Engineer: What is the target?

Analyst: An esterase from Williamsia, possibly just one domain of it. The site is a helical stretch with neighbouring loops and a strand. All structures and binding outcomes here are computed, and none is measured.

Engineer: The target sequence is MNAVTVRRYVYLDATAGDPGQDYGDLFLPPGPHARGSLPLVVLVHGGGWNSRYGAGTFVPFARTLAARGLAVYNLEYRRLGSGGGWPTTFTDVAAGVDFVPTVLADNPAIATADSTIVGHSAGAQLAVWAGTRRPSTTQPPPVRAIWRPTRIISLAGPLNMRAAADTGDRRVIRALGGTPTQVPDRYRAVDPIENLDPSASITVVHGTADTVVRPSQSTTYVEALTRAGGRPRLVLLPRQSHSALVTSTSSAFPRVVDLIVSAARPVP

The starting nanobody is EVQLVESGGGLVQTGDSLRLSCAASGSISDIDFAAWFRQAPGKQRELVARVIGNGDTFYADFAKVRFTISRDTAKQTVYLQMSSLRPEDTAVYYCAVFEDRRFYWGQGTQVTVSS

Predicted starting complex, target first:
Amino acid sequence: MNAVTVRRYVYLDATAGDPGQDYGDLFLPPGPHARGSLPLVVLVHGGGWNSRYGAGTFVPFARTLAARGLAVYNLEYRRLGSGGGWPTTFTDVAAGVDFVPTVLADNPAIATADSTIVGHSAGAQLAVWAGTRRPSTTQPPPVRAIWRPTRIISLAGPLNMRAAADTGDRRVIRALGGTPTQVPDRYRAVDPIENLDPSASITVVHGTADTVVRPSQSTTYVEALTRAGGRPRLVLLPRQSHSALVTSTSSAFPRVVDLIVSAARPVP
Amino acid sequence: EVQLVESGGGLVQTGDSLRLSCAASGSISDIDFAAWFRQAPGKQRELVARVIGNGDTFYADFAKVRFTISRDTAKQTVYLQMSSLRPEDTAVYYCAVFEDRRFYWGQGTQVTVSS
Repeated sequence: MNAVTVRRYVYLDATAGDPGQDYGDLFLPPGPHARGSLPLVVLVHGGGWNSRYGAGTFVPFARTLAARGLAVYNLEYRRLGSGGGWPTTFTDVAAGVDFVPTVLADNPAIATADSTIVGHSAGAQLAVWAGTRRPSTTQPPPVRAIWRPTRIISLAGPLNMRAAADTGDRRVIRALGGTPTQVPDRYRAVDPIENLDPSASITVVHGTADTVVRPSQSTTYVEALTRAGGRPRLVLLPRQSHSALVTSTSSAFPRVVDLIVSAARPVP
Repeated sequence: EVQLVESGGGLVQTGDSLRLSCAASGSISDIDFAAWFRQAPGKQRELVARVIGNGDTFYADFAKVRFTISRDTAKQTVYLQMSSLRPEDTAVYYCAVFEDRRFYWGQGTQVTVSS
């Protein structure tokens, strides 16, 4: 057996959450590993914050990255239709990423100081938000972030949720339980464009043919972060669709994998 | 620079209780993640328990019933209360804190449980 290994970590038990959804699966490359030799990638799947899509959709992605020598923590969370929505989806993701130090404690082969979080679609919104969290009193959890990634990569993310909702994106409205007029504090709390961190290392990737999440969601975010003094990287992939970035048979997928591996394994 | 000092180890008999303490000092402002690990002779170091800033705890299976992790933020101290000790609990017990993307470790304290 020279396959990638998988181990499940439940980050909330039945008292605090749902162990059937509140887990992350750790994918490790085959073979023995030296201490600190594996960079960590945290994956956050998309699917419109909806229970129709789960962490299982990212298993091929996680295995591909792990086969390239990365430790991959593929995160699941409660969604609309399975006990999620506001605030639960967001508090789950916060708890899930803040479980990373426990995963690191249990796996000495994983590098502690070098980590990347990657999200696609709704998962990109969650990954960028989770990676730029600050202490907040607006909604739970009001706890300081325990884990912060070294790098954040957004794949086709709705990084301006207010603008998406204002132009009729019902998925955003359902995820937050209202329009920006109805629940402005919820948008302020989790909308990536409302939570800019100029010190963060953020790469924003988008297909120019994306009709599910407009490319302007990424370009507007990059422009706003640049004006705030940040140095984001924008990568536009010509003629690529929304799902092509994470579909293992697409022509875009190897480019996305290479981008993540290069970011996670910087040349000495 | 964060410094961790464990205390409270020693030689005890099967069935005894023991409380380990870990005092944190240096540049740490709050303990957002603290843990106890143990390493028995010839074995790899293993997680015993950890506590995070909101008070949530996580225990290894062997520790869930008999051990309790807690913290005192005013004293910057983390405790491991061990009860119903068994000879297989004999190990060096290490305190750890996670901050700024790294673990900081104490030197360890020996716990020996005689039959």

Numbering runs sequentially along each chain, without an antibody scheme. How do they meet?

Analyst: The binder's Phe33, Phe58, Phe98 and Phe103 lie against the target's helix around Pro101 and Thr102. We compare each design with the reference, the best so far.

Engineer: Where does D32Y, in CDR1, land relative to the start?

Analyst: Above it in predicted binding, so it becomes the reference. Asp32 only grazes the target's Arg144 and Ile146, whereas Tyr32 rests against both, although the binder's Ile52 leaves Ile146. A broad ring probably suits their greasy carbon chains better than a short acid.

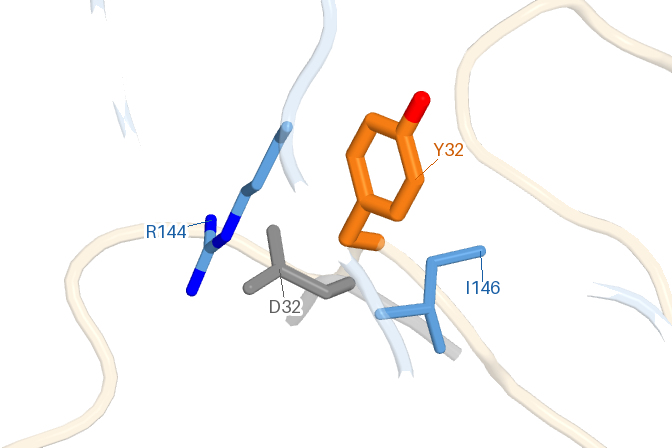
D32Y beside the target's Arg144 and Ile146, with the old side chain gray, the new one orange and target residues blue. Dashes in these pictures mark polar contacts in a single prediction; the text counts only contacts that most of the models share.

Engineer: Should I52T+F58Y, in CDR2, be avoided?

Analyst: Yes, predicted binding drops sharply. Position 52 has no steady contact either way, and Tyr58 still meets the target's Tyr9, Phe99 and Thr102. Elsewhere, the binder's Asp30 and Asp100 lose salt bridges and Tyr32 leaves the target's Arg144. This pair cannot show which swap is responsible.

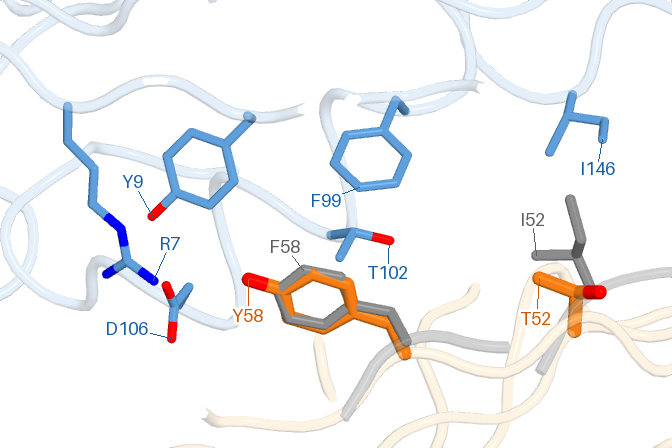
I52T+F58Y with the target's Tyr9, Phe99, Thr102 and Ile146.

Engineer: Does G53D+R101N make the association less stable?

Analyst: No, it is predicted to become more stable, and both swaps carry forward. In CDR2, Asp53 makes a salt bridge to the target's Arg144 where glycine had no steady contact. In CDR3, Asn101 keeps a hydrogen bond to the backbone of the target's Arg148 and nestles against it, without Arg101's like charge. Better charge matching plausibly outweighs the salt bridges lost from the binder's Asp30 and Asp100, though neither swap is isolated.

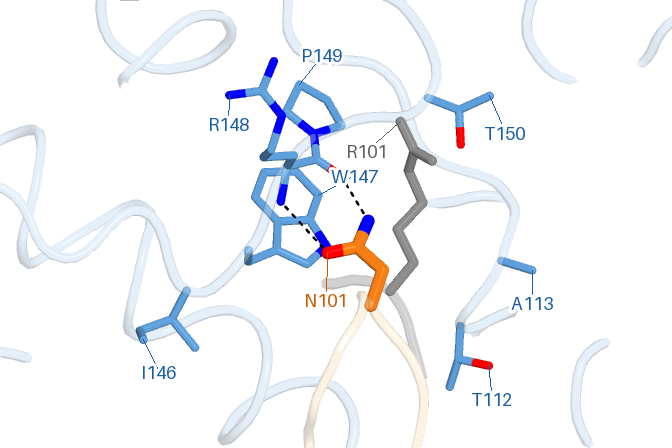
R101N near the target's Trp147, Arg148 and Pro149.

Engineer: Would F58Y alone tighten or loosen the grip?

Analyst: Loosen it greatly, by prediction. Phe58 touches the target's Tyr9, Phe99, Thr102 and Asp106, while Tyr58 keeps only Phe99. The binder's Leu47, Arg50 and Asn101 also lose packing. The added hydroxyl seems to fit this patch poorly.

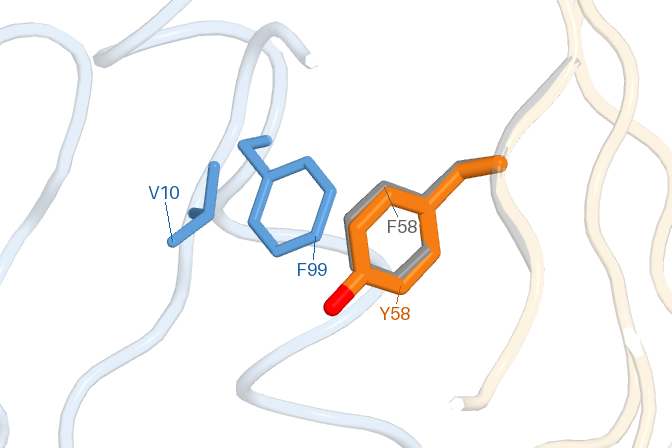
F58Y near the target's Val10 and Phe99, with the old binder laid onto the new pose.

Engineer: Where does Y32D+N101R land?

Analyst: Far below the reference in the model. Asp32 gives up the ring's close fit against the target's Arg144 and Ile146. Arg101 bonds to the backbone of the target's Arg148 and Pro149 but loses Asn101's packing. Asp53 evidently cannot offset both reversions.

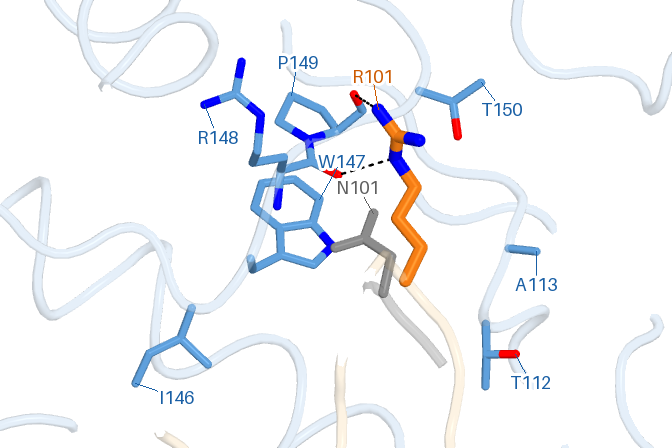
N101R near the target's Trp147, Arg148 and Pro149.

Engineer: Should F98N+F103L, in CDR3, be avoided?

Analyst: Yes, expected binding falls steeply, and the model cannot place the binder reliably. In the reference, Phe98 covers the target's Pro101 and Trp147, and Phe103 covers Leu104, Ala105 and Thr112. Smaller side chains, one of them polar, probably leave this largely hydrophobic surface poorly filled.

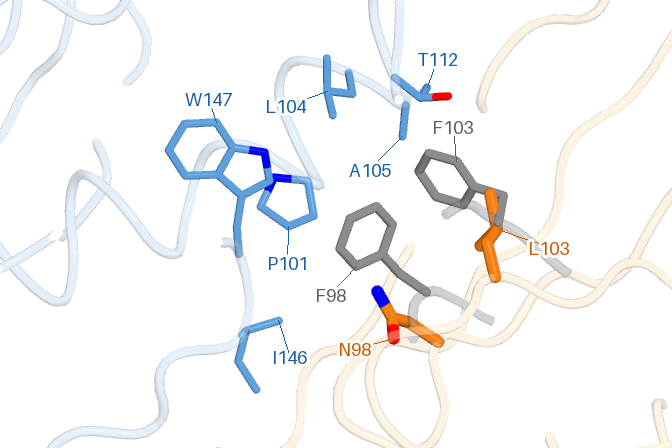
F98N+F103L laid onto the earlier pose, near the target's Pro101, Leu104, Ala105 and Trp147.

Engineer: Does Y32F+F58Y make the association less stable?

Analyst: Yes, in the prediction, though less severely than F58Y alone. Phe32 keeps the target's Arg144 but leaves Ile146, which the binder's Ile52 picks up. Tyr58 gains a hydrogen bond to the target's Arg7 while losing Tyr9 and Asp106. That bond apparently does not repay the lost packing.

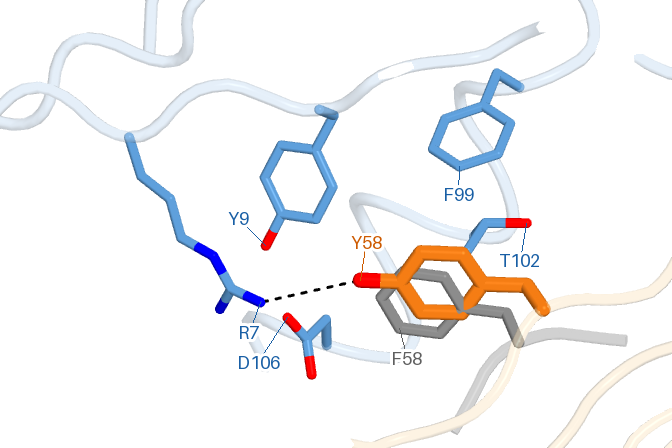
F58Y among the target's Arg7, Tyr9, Phe99, Thr102 and Asp106.

Engineer: Would F33M+F103S tighten or loosen the grip?

Analyst: The model has it loosening a great deal, with no dependable pose. Phe33, in CDR1, ordinarily sits on the target's Pro101 and Thr102. Trading it for flexible methionine while shrinking Phe103 to serine likely removes too much cover from the helix.

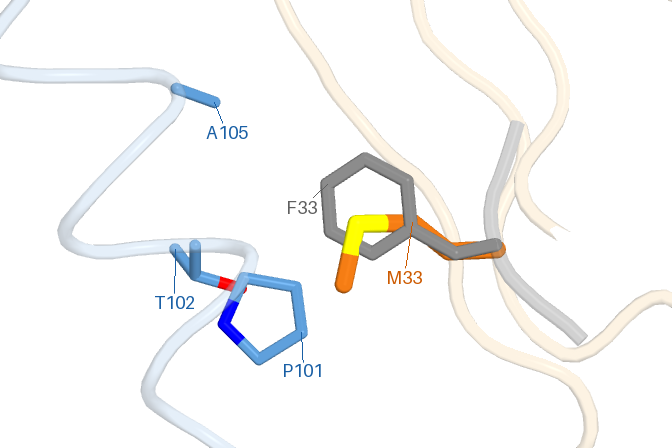
F33M laid onto the earlier pose, beside the target's Pro101, Thr102 and Ala105.

Engineer: Where does F33W land?

Analyst: On par in predicted binding, so the reference stays. Trp33 keeps the target's Pro101 and Thr102, reaches Ala105 and Ile146, and hydrogen-bonds to Thr102. There seems to be room for a larger ring, but the extra contacts bring no clear gain.

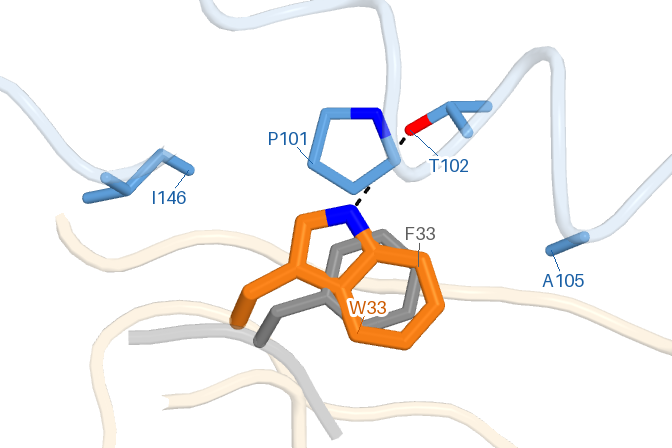
F33W with the target's Pro101, Thr102, Ala105 and Ile146.

Engineer: Should F33L+R50S be avoided?

Analyst: Yes, computed binding is far weaker. Leu33 retains the target's Pro101 and Thr102, but Ser50, in CDR2, only brushes Thr102, which Arg50 both leaned on and hydrogen-bonded. The binder's Phe58 and Phe98 also lose contacts. Serine may be too short, although Leu33 could share the blame.

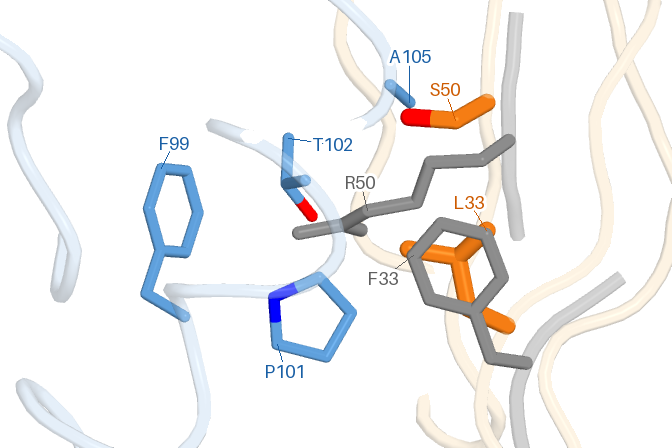
F33L+R50S near the target's Phe99, Pro101 and Thr102.

Engineer: Does F58I+N101A make the association less stable?

Analyst: Yes, it is predicted to be much less stable, and the binder's position becomes uncertain. Isoleucine lacks Phe58's flat face, and alanine has no side-chain group to bond with the backbone of the target's Arg148. Either loss could matter.

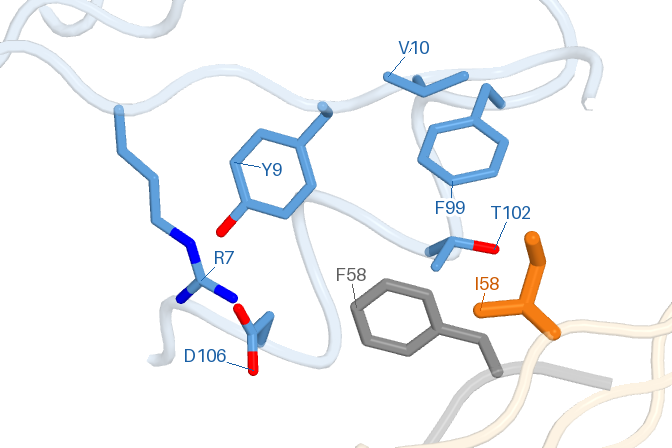
F58I near the target's Tyr9, Phe99, Thr102 and Asp106.

Engineer: Would F98L+N101Q tighten or loosen the grip?

Analyst: It is expected to loosen markedly. Leu98 keeps the target's Pro101 but loses Trp147. Gln101 preserves the backbone bond to the target's Arg148 and shifts its packing to Trp147. That may be a poor substitute for a ring there, though the two effects cannot be separated.

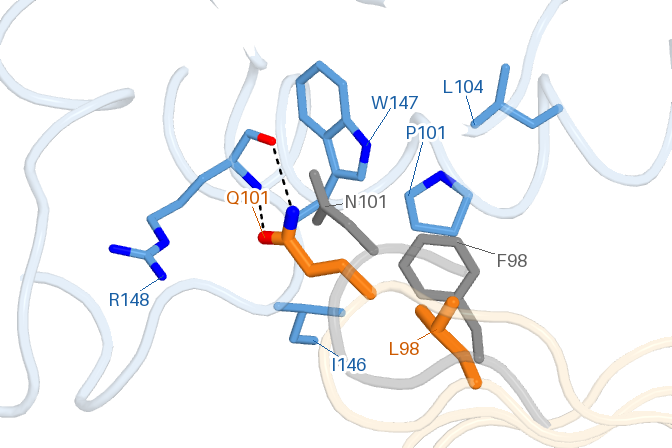
F98L+N101Q with the target's Pro101, Trp147 and Arg148.

Engineer: Where does F33L+F103R land?

Analyst: Far below the reference in the prediction, without a trustworthy binding arrangement. Both rings leave the helix, and arginine brings a charge to where Phe103 met the target's Leu104 and Ala105. That is a plausible mismatch, but it is not isolated.

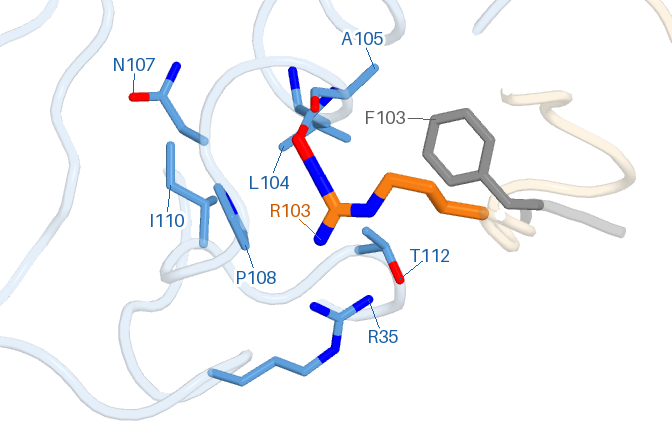
F103R near the target's Arg35, Leu104, Ala105 and Thr112.

Engineer: Should I28T+A34M, in CDR1, be avoided?

Analyst: No, it boosts predicted binding and becomes the reference. Neither position touches the target steadily before or after, so contacts do not explain the gain. An effect on the loop's shape is possible.

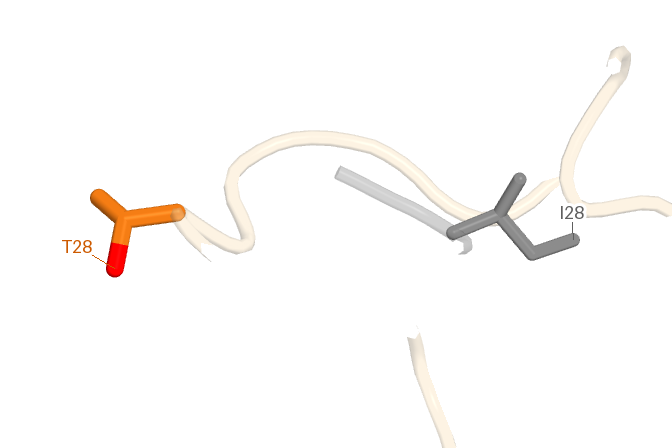
I28T, with the old binder laid onto the new pose and no target residue close enough to draw.

Engineer: Does N101D make the association less stable?

Analyst: Yes, modelled stability declines. Asp101, like Asn101, hydrogen-bonds to the backbone of the target's Arg148, and no salt bridge appears. The contacts leave the drop unexplained, though an unpaired charge may be costly here.

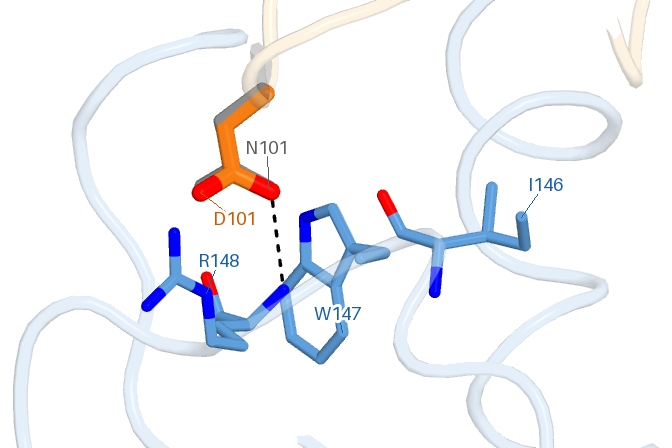
N101D beside the target's Ile146, Trp147 and Arg148.

Engineer: Would Y32R+F58L tighten or loosen the grip?

Analyst: Loosen it substantially, the model suggests, and the pose shifts. Arg32 keeps the target's Ile146 and bonds to Arg144's backbone instead of packing against it. Leu58 holds only the target's Phe99, while the binder's Leu47 and Arg50 lose packing. Those losses resemble F58Y alone, which hints at position 58.

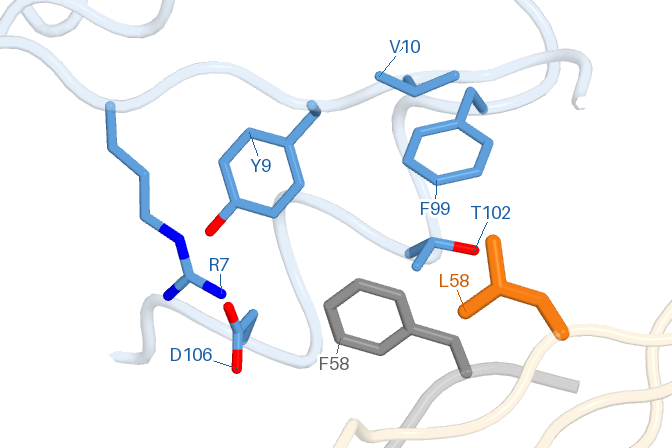
F58L near the target's Tyr9, Phe99, Thr102 and Asp106.

Engineer: Where does F98V land?

Analyst: Far below the reference in predicted binding. Phe98 here spans the target's Pro101 and Ile146, while Val98 reaches only Pro101. This lone swap suggests that the position needs reach as well as hydrophobicity.

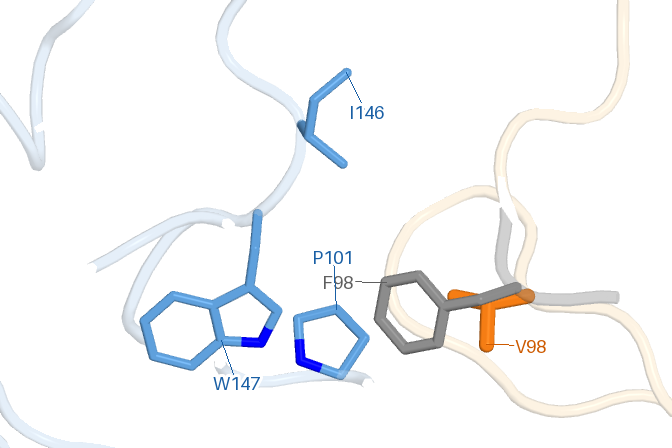
F98V with the target's Pro101, Ile146 and Trp147.

Engineer: Which design is best overall?

Analyst: The one carrying I28T+D32Y+A34M+G53D+R101N, predicted to bind far better than the start, with a confidently modelled interface. Its sequence is EVQLVESGGGLVQTGDSLRLSCAASGSTSDIYFMAWFRQAPGKQRELVARVIDNGDTFYADFAKVRFTISRDTAKQTVYLQMSSLRPEDTAVYYCAVFEDNRFYWGQGTQVTVSS

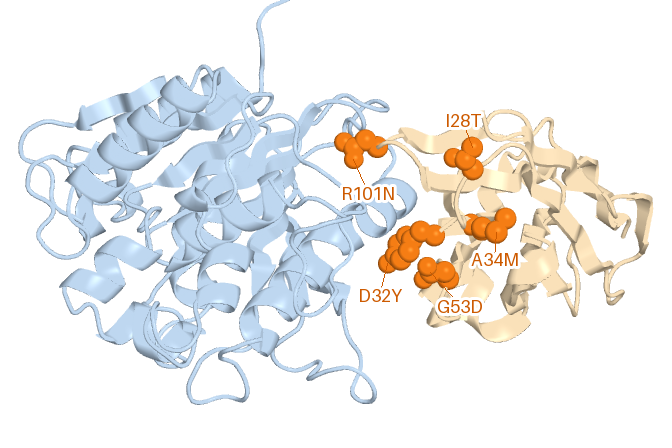
The final complex, with the target pale blue, the binder pale orange and side chains differing from the start as orange spheres.

Engineer: So what does this target want from a binder?

Analyst: The predictions favor aromatic cover over its helix. Single swaps support phenylalanine at binder positions 58 and 98, and either phenylalanine or tryptophan at 33. Keeping Phe103, and Arg50 against the target's Thr102, is favored on evidence from paired swaps only.

Along the target's loop, they favor the binder's Tyr32 against Arg144 and Ile146, together with an acid at 53 facing Arg144 and neutral Asn101 at Arg148's backbone. Thr28 and Met34 help as a pair without steady contact. They argue against shrinking the rings, adding a hydroxyl at 58, or putting a charge at 101.